Side-chain replacements in a minibinder against a bacterial DUF211 domain-containing protein

The target is a bacterial DUF211 domain-containing protein, or possibly one domain of it: MESVKRVVLDVLKPHQPNALEFSKAIAEVGNDYRVKLTVVEVDENTETLQIEIIGSSIDFEAVQATITSLGGSLHSIDEVEVLSEEDTE

The starting design is a 67-residue minibinder: SPVRSMTEMLELTQRFHAAKRELRARPSKREALAWARRNIERAAGAGDEDAVDLYSDLLRRARRMPQ

Modelled complex:
């Protein structure tokens, strides 16, 4: 079995919610997620973000749904790390 | 917008980066706006909702460019 351990996402967010609140909401999707949010560019109404998520098994569709619910738009997946876990179960 | 699989998003990733390069290559704000509008119309005519969303975001960015 393969599990996704790390993703790096390009996300466009409105100015609200702020970066801390946005990061917390994403981290709450999984019980062991670590989220790093970098603001790459700030425009009049939006911010372009690079978001790194690390966890034991990242639920990408739930992360995407959370981003959308906060008014964000996921534009690209810039990095993916996967681990095979067949022998660890 | 519908929730997409990771595979679908990786395909969209390539399209997004290519479109961003094209926007940056436009010689002026006027040309960037025209380019984005043409691509929205083309995408809509083809029923390509992902491209409509992508180019609509790039149109928003083009409107914020300096003259």

The site spans a helix of the target, from Phe60 to Ala65, and neighboring strands. It includes nonpolar residues such as Val4, Leu74 and Ile77, polar ones such as Thr48, His75 and Ser76, and the acidic Asp10, Glu41 and Asp43, the last in a loop. The binder meets it with an N-terminal loop and helices 1 and 3.

All structures and binding effects here are computed estimates, and only experiments could confirm them. Each trial alters the working design, meaning the best so far, and is compared with it.

1. What does V3I/M6F do? The binder's Val3, in the N-terminal loop, touches target Glu61, while its Met6, in helix 1, rests on target Val4, Phe60 and Val80. The pair is predicted to be neutral, and the starting design remains the working design. Ile3 additionally reaches the target's Gln64 and Ala65, and Phe6 its Val7 and Ile77, so wider contact alone does not ensure a predicted gain.

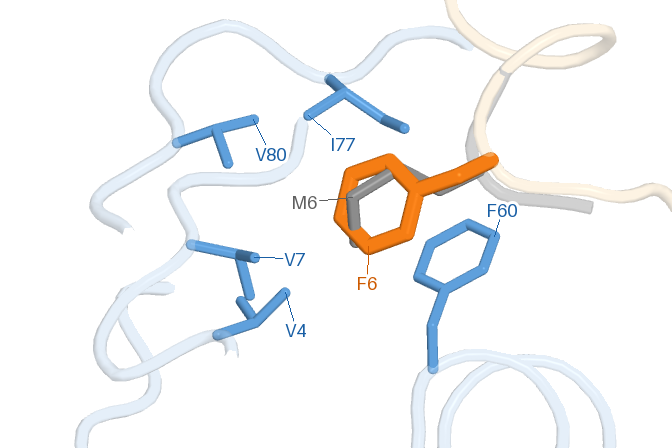
M6F is shown with the old side chain in gray, the new one in orange, and target Val4, Val7, Phe60, Ile77 and Val80 in blue. Dashes in these pictures mark polar contacts in a single prediction; the text goes by what most predictions agree on, which may be fewer bonds.

2. How does M6F/D57E fare, pairing the same replacement of Met6 with one at Asp57, which lies in helix 3 against target His75? Predicted binding is much stronger, and this becomes the working design. Phe6 makes the same contacts as in trial 1, and Glu57 stays on His75. Binder Val3 gains target Ala65, and binder Arg60 gains a salt bridge to target Asp43 and a hydrogen bond to target Thr48. The longer acid may help position Arg60, although neither replacement is tested alone.

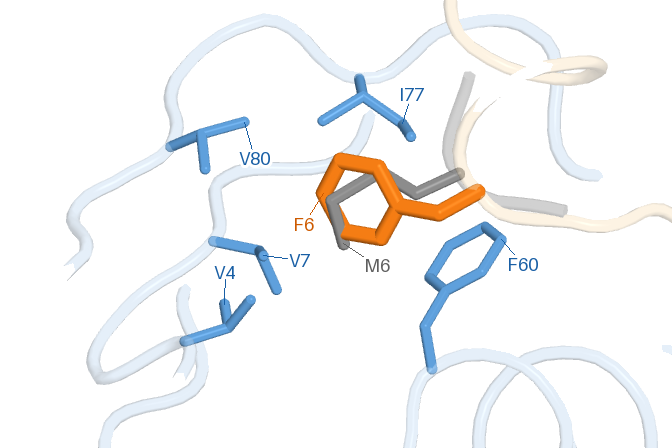
M6F is shown among target Val4, Val7, Phe60, Ile77 and Val80.

3. What follows from F6L/T13N in helix 1? Phe6 covers target Val4, Val7, Phe60, Ile77 and Val80, while Thr13 touches target Ser76 and hydrogen-bonds to the backbone of Ile77. The variant is expected to be a much weaker binder and is dropped. It cannot be placed reliably on the target, so no contacts reveal which replacement is responsible.

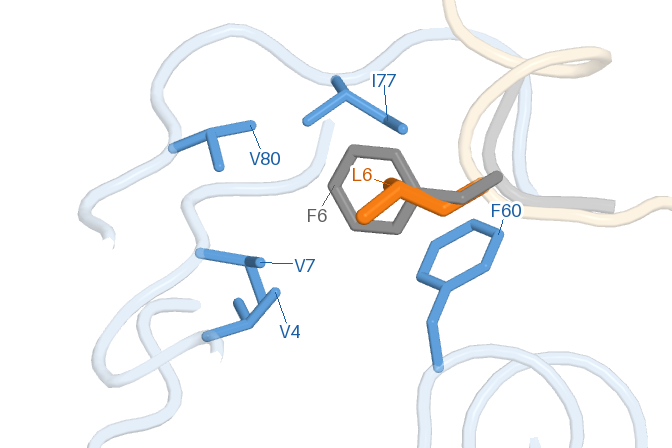
F6L appears with target Val4, Val7, Phe60, Ile77 and Val80.

4. How does L12Y/R64V compare? Binder Leu12, in helix 1, only grazes target His75, and Arg64, in helix 3, forms salt bridges with target Glu41 and Asp43. The pair is predicted to weaken binding and is not kept. Tyr12 settles against His75, but Val64 retains only an uncharged contact with Asp43, and binder Val3 leaves target Glu61 and Ala65. The lost charge pairing plausibly outweighs anything the tyrosine adds.

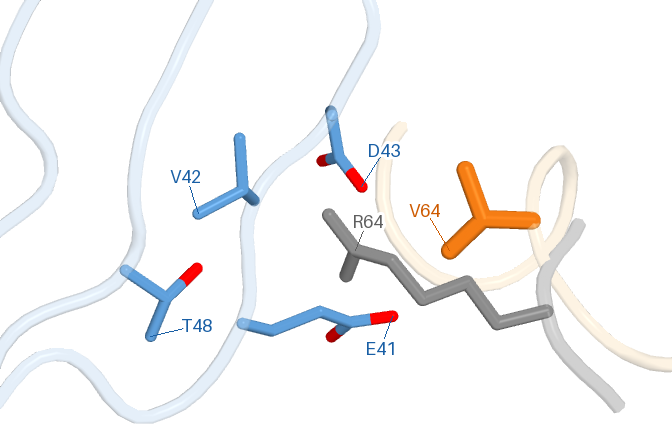
R64V is drawn beside target Glu41, Val42, Asp43 and Thr48.

5. What about F16Y/R64M, which adds a hydroxyl to the helix 1 ring lying on target His75 and removes the charge facing target Glu41 and Asp43? Predicted binding is weaker, and the working design stands. Tyr16 touches target Ser76 as well as His75, while Met64 touches Asp43 without a salt bridge. Methionine is long but uncharged, which suggests that length is not enough here, though Tyr16 may share the blame.

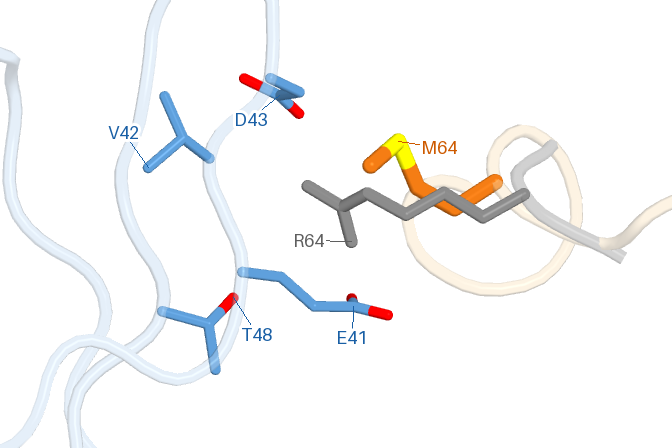
R64M is drawn beside target Glu41, Val42, Asp43 and Thr48.

6. What is the effect of D53S/R61K in helix 3, where Asp53 has no consistent partner on the target and Arg61 forms a salt bridge with target Asp10? The pair is predicted to be strongly deleterious and is discarded. No dependable model of the complex emerges. Lysine may fail to reproduce arginine's reach and hydrogen bonding, or Asp53 may matter within the binder itself.

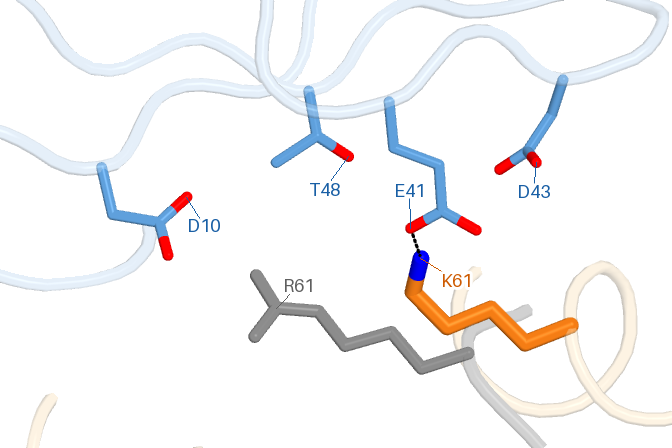
R61K is shown near target Asp10, Glu41, Asp43 and Thr48.

7. What happens when E57K reverses the charge lying against target His75? This single replacement is predicted to weaken binding greatly, so Glu57 stays. The bound arrangement is too uncertain to describe. One possibility is that lysine repels the binder's nearby Arg60 and Arg61, disturbing their pairing with the target's acids.

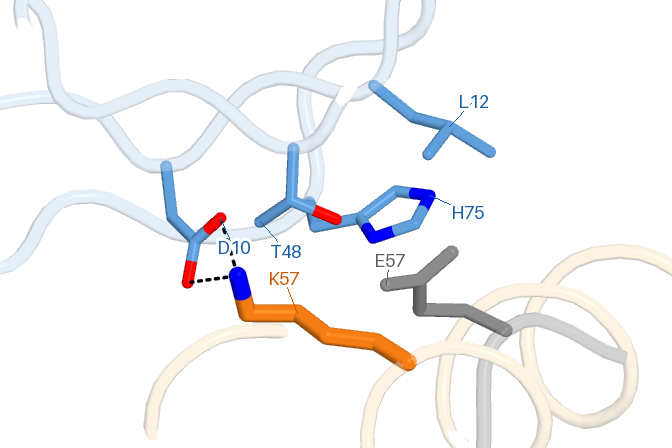
E57K appears with target Asp10, Leu12, Thr48 and His75.

8. How does R64K fare, placing a different base where arginine pairs with target Glu41 and Asp43? It is predicted to be neutral, and the working design keeps Arg64. Lys64 lies against both acids and preserves both salt bridges. Taken with the valine and methionine variants, this suggests that positive charge matters more here than arginine's particular shape.

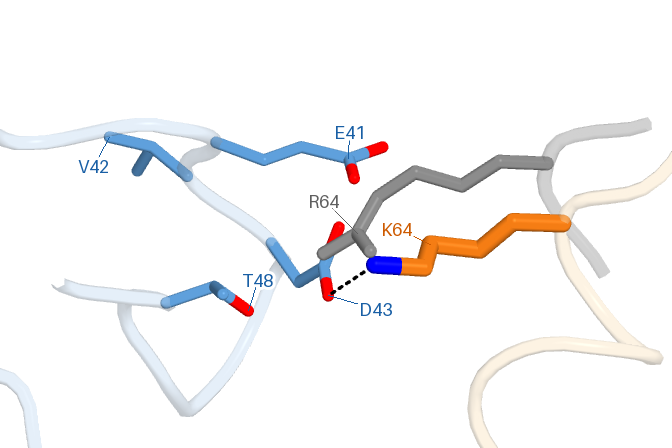
R64K is drawn beside target Glu41, Val42, Asp43 and Thr48.

9. What comes of R4Y/F16K? The backbone of Arg4, in the binder's loop, hydrogen-bonds to target Gln64, and Phe16 lies on target His75. The variant is expected to be a far weaker binder and is set aside. Its position on the target is unresolved. Trading a flat ring for a flexible cation may remove useful packing on the histidine, but the effect of Tyr4 cannot be separated.

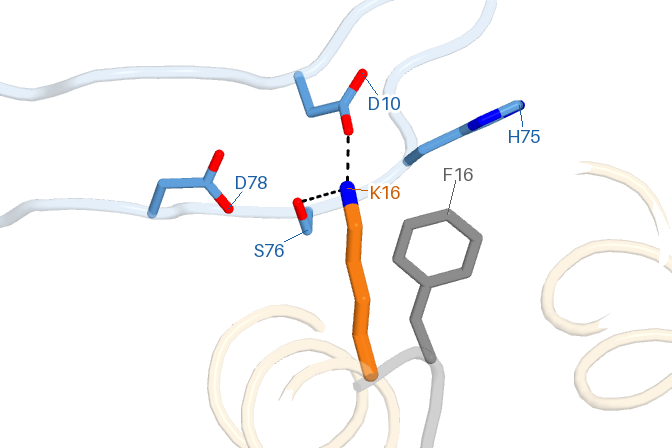
F16K is shown near target Asp10, His75, Ser76 and Asp78.

10. What does V3I/F6I do, given that Val3 touches target Glu61 and Ala65 and Phe6 spreads over the nonpolar patch around target Phe60? The pair is predicted to be beneficial, and both replacements enter the working design. Ile3 adds target Gln64, whereas Ile6 touches only Phe60. Broad coverage by position 6 thus seems unnecessary. The two isoleucines may fit the target's helix better together, but neither can be credited alone.

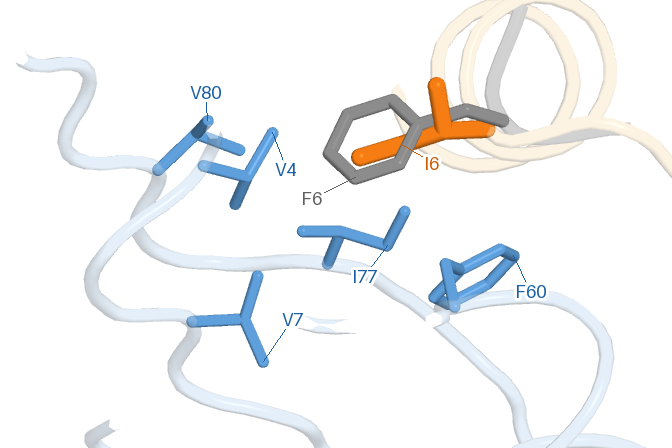
F6I is shown among target Val4, Val7, Phe60, Ile77 and Val80.

11. How does I3N/R60H compare? Ile3 lies along target Glu61, Gln64 and Ala65, while Arg60, in helix 3, touches the target's Leu12, pairs with its Asp43 and hydrogen-bonds to its Thr48. Predicted binding is much weaker, and neither replacement is kept. Asn3 retains only Gln64. His60 stays on Leu12 and bonds to target Thr46, and binder Arg64 takes over Thr48. These new hydrogen bonds apparently cannot offset the lost salt bridge and reduced loop packing.

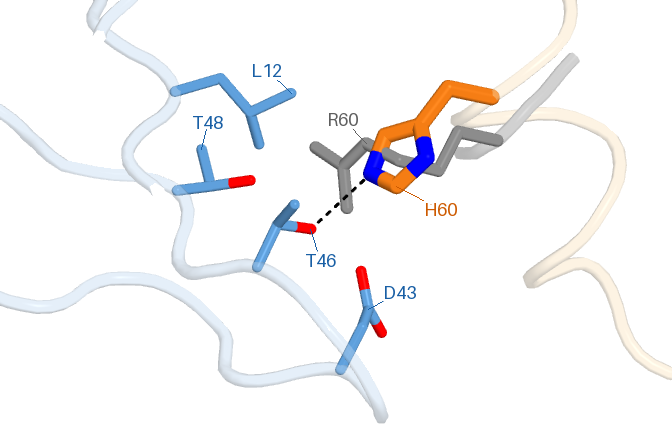
R60H appears with target Leu12, Asp43, Thr46 and Thr48.

12. What follows from E57T/R60W, which changes both the acid on target His75 and the arginine engaging target Leu12, Asp43 and Thr48? The pair is predicted to be strongly deleterious and is dropped. Thr57 touches His75 and hydrogen-bonds to it, and Trp60 lies on Leu12 and Asp43 without arginine's polar bonds. Binder His17 also loses a hydrogen bond to target Asp78. Covering an acid with an uncharged ring is a likely cost, though Thr57 may contribute.

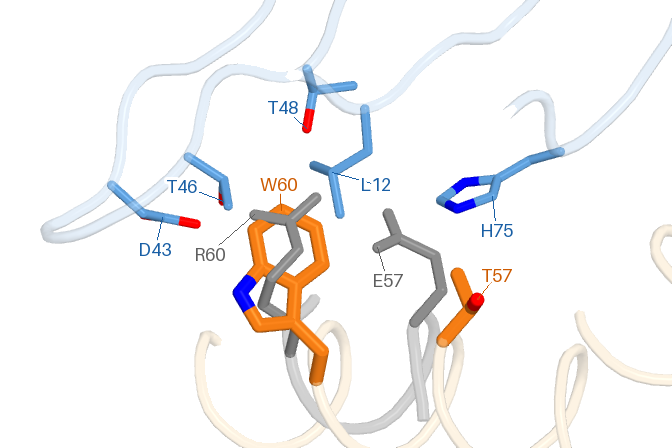
E57T/R60W is shown with target Leu12, Asp43, Thr46, Thr48 and His75.

13. What is the effect of F16Y/G45A? Phe16 now touches target His75 and Ser76, and Gly45, in helix 2, makes no lasting contact with the target. The variant is expected to be a much weaker binder, so the working design is unchanged. Tyr16 keeps both partners and Ala45 gains none, while binder Arg60 loses its hydrogen bond to target Thr48. The contacts at the replaced positions do not explain so large an effect.

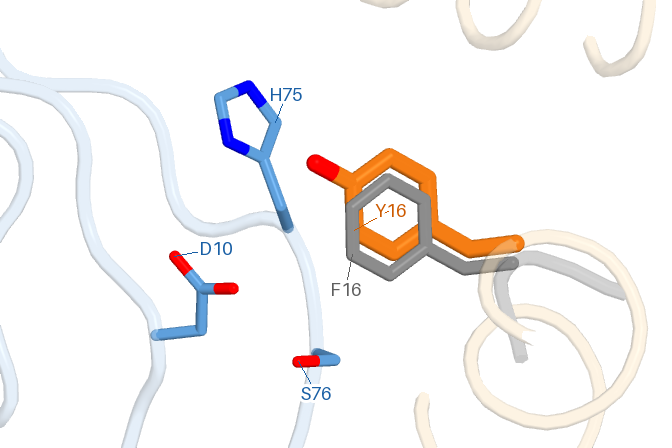
F16Y is drawn beside target Asp10, His75 and Ser76.

14. What about T13W/R64N, where Thr13 touches target Ser76 and bonds to the backbone of target Ile77, and Arg64 bridges target Glu41 and Asp43? The pair is predicted to weaken binding sharply and is discarded. There is no trustworthy bound structure to inspect. Tryptophan may be too bulky so close to the target's strand, and asparagine cannot form salt bridges, so either could be responsible.

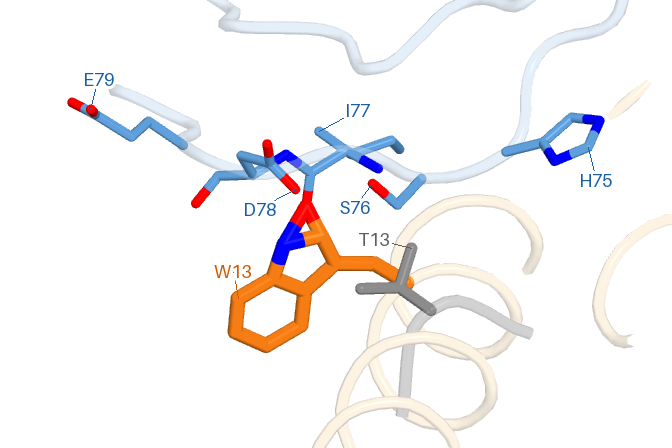
T13W is shown against target His75, Ser76, Ile77, Asp78 and Glu79.

15. How does I3Q/R4N fare in the loop, where Ile3 rests on target Glu61, Gln64 and Ala65 and the Arg4 backbone bonds to Gln64? Predicted binding is far weaker, and the loop stays as it is. Gln3 touches only Ala65, while Asn4 preserves the backbone bond. As in trial 11, a polar residue at position 3 packs less, a plausible cause, although losing the charge of Arg4 could also matter.

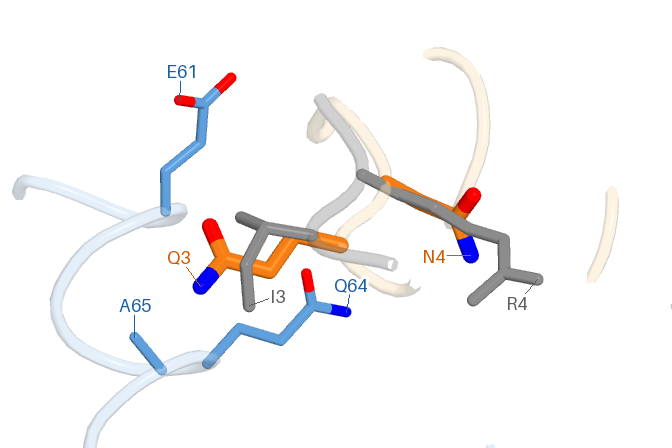
I3Q/R4N appears with target Glu61, Gln64 and Ala65.

16. What comes of R4N/R60I, replacing the loop arginine bonded to target Gln64 and the helix 3 arginine that meets target Leu12, Asp43 and Thr48? The pair is predicted to be highly deleterious and is not adopted. No reliable placement is found. Isoleucine can supply neither the salt bridge nor the hydrogen bond of Arg60, but Asn4 also features in the preceding loss, leaving the cause open.

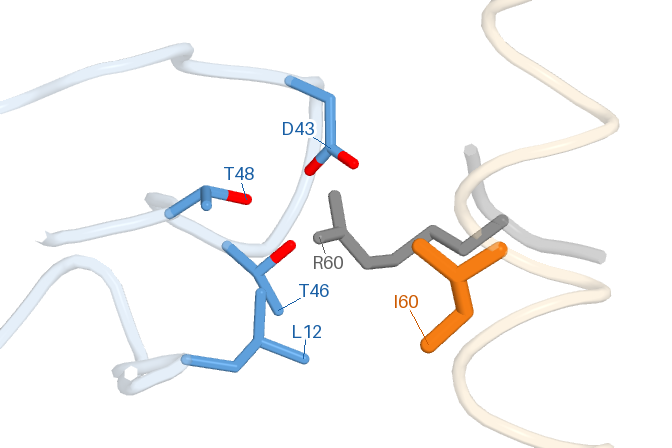
R60I is shown near target Leu12, Asp43, Thr46 and Thr48.

17. What happens when T13S removes a methyl group from the residue that touches target Ser76 and hydrogen-bonds to the backbone of target Ile77? The replacement is predicted to strengthen binding and joins the working design. Ser13 keeps both interactions, and the binder's Met9 and His17 now also reach Ser76. The smaller side chain probably lets helix 1 settle closer to the strand while retaining the hydroxyl.

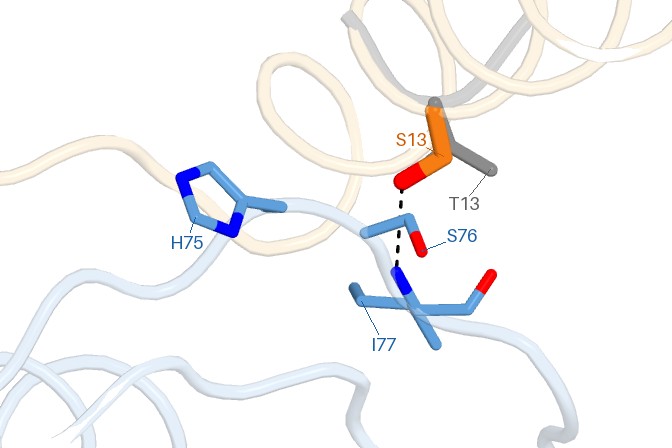
T13S is drawn beside target His75, Ser76 and Ile77.

18. What does E57H do, putting an imidazole ring where glutamate lies against target His75? The variant is expected to be a much weaker binder, and Glu57 is retained. His57 touches and hydrogen-bonds to His75, and binder Lys20 gains a salt bridge with target Asp10. However, binder Arg60 loses its hold on target Leu12, Asp43 and Thr48, supporting the inference that Glu57 helps keep that arginine in place.

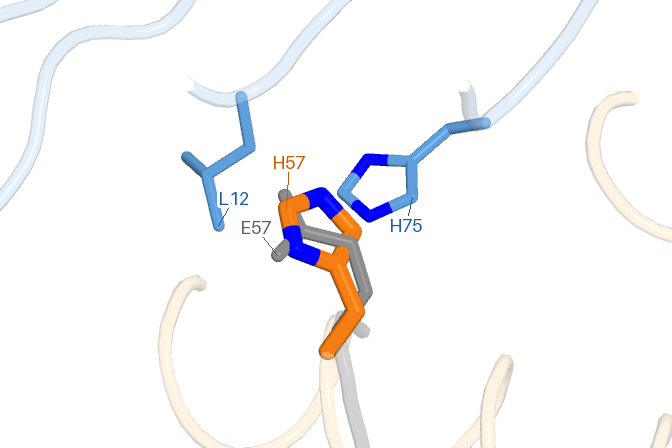
E57H is shown with target Leu12 and His75.

19. How does R60K compare, keeping a positive charge where arginine engages target Leu12, Asp43 and Thr48? Predicted binding is weaker, so Arg60 stays. Lys60 merely brushes Leu12 and makes neither the salt bridge nor the hydrogen bond. Unlike position 64, this position seems to need arginine's branched guanidinium group, which can bond to two partners at once.

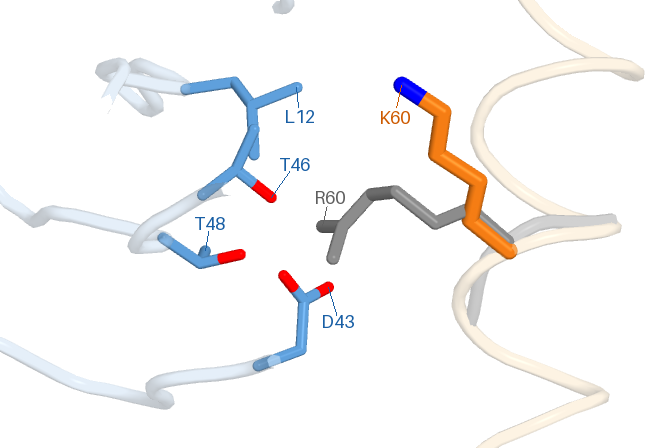
R60K appears with target Leu12, Asp43, Thr46 and Thr48.

The best design overall comes from trial 17 and carries V3I/M6I/T13S/D57E relative to the start. It is expected to be a much stronger binder than the starting design, and its interface is modelled with confidence.

Its sequence is: SPIRSITEMLELSQRFHAAKRELRARPSKREALAWARRNIERAAGAGDEDAVDLYSELLRRARRMPQ

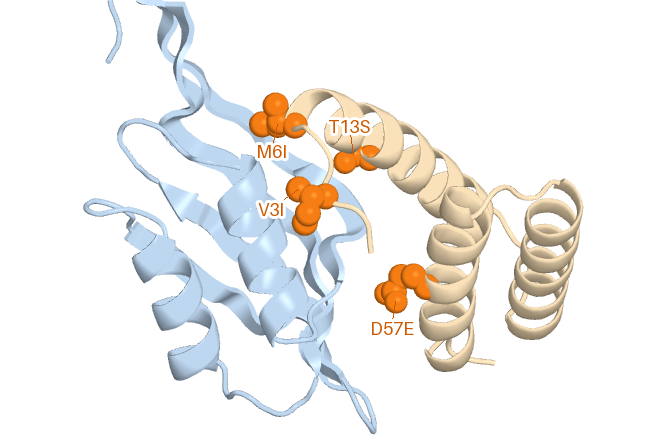
The whole final complex is shown with the target in pale blue, the binder in pale orange, and the side chains that differ from the start as orange spheres.

Against the target's helix and nonpolar patch, the predictions favor hydrophobic binder residues: isoleucines at positions 3 and 6, supported as a pair, alongside the untested Met9 and Leu10. The backbone of binder Arg4 bonds to target Gln64. Along the target strand from His75 to Asp78, they favor a small hydroxyl at binder position 13, serine over threonine, with Phe16 and His17 providing further contact.

In helix 3, the predictions favor glutamate at position 57 beside target His75 and a row of positive charges facing the target's acids: Arg60 for Asp43, Arg61 for Asp10, and arginine or lysine at 64 for Glu41 and Asp43. They most clearly disfavor lysine or histidine at binder position 57 and lysine at 60. On the less certain evidence of paired replacements, they also disfavor polar amides at 3, larger side chains at 13, uncharged residues at 60 or 64, and replacement of Arg4, Phe16 or Arg61.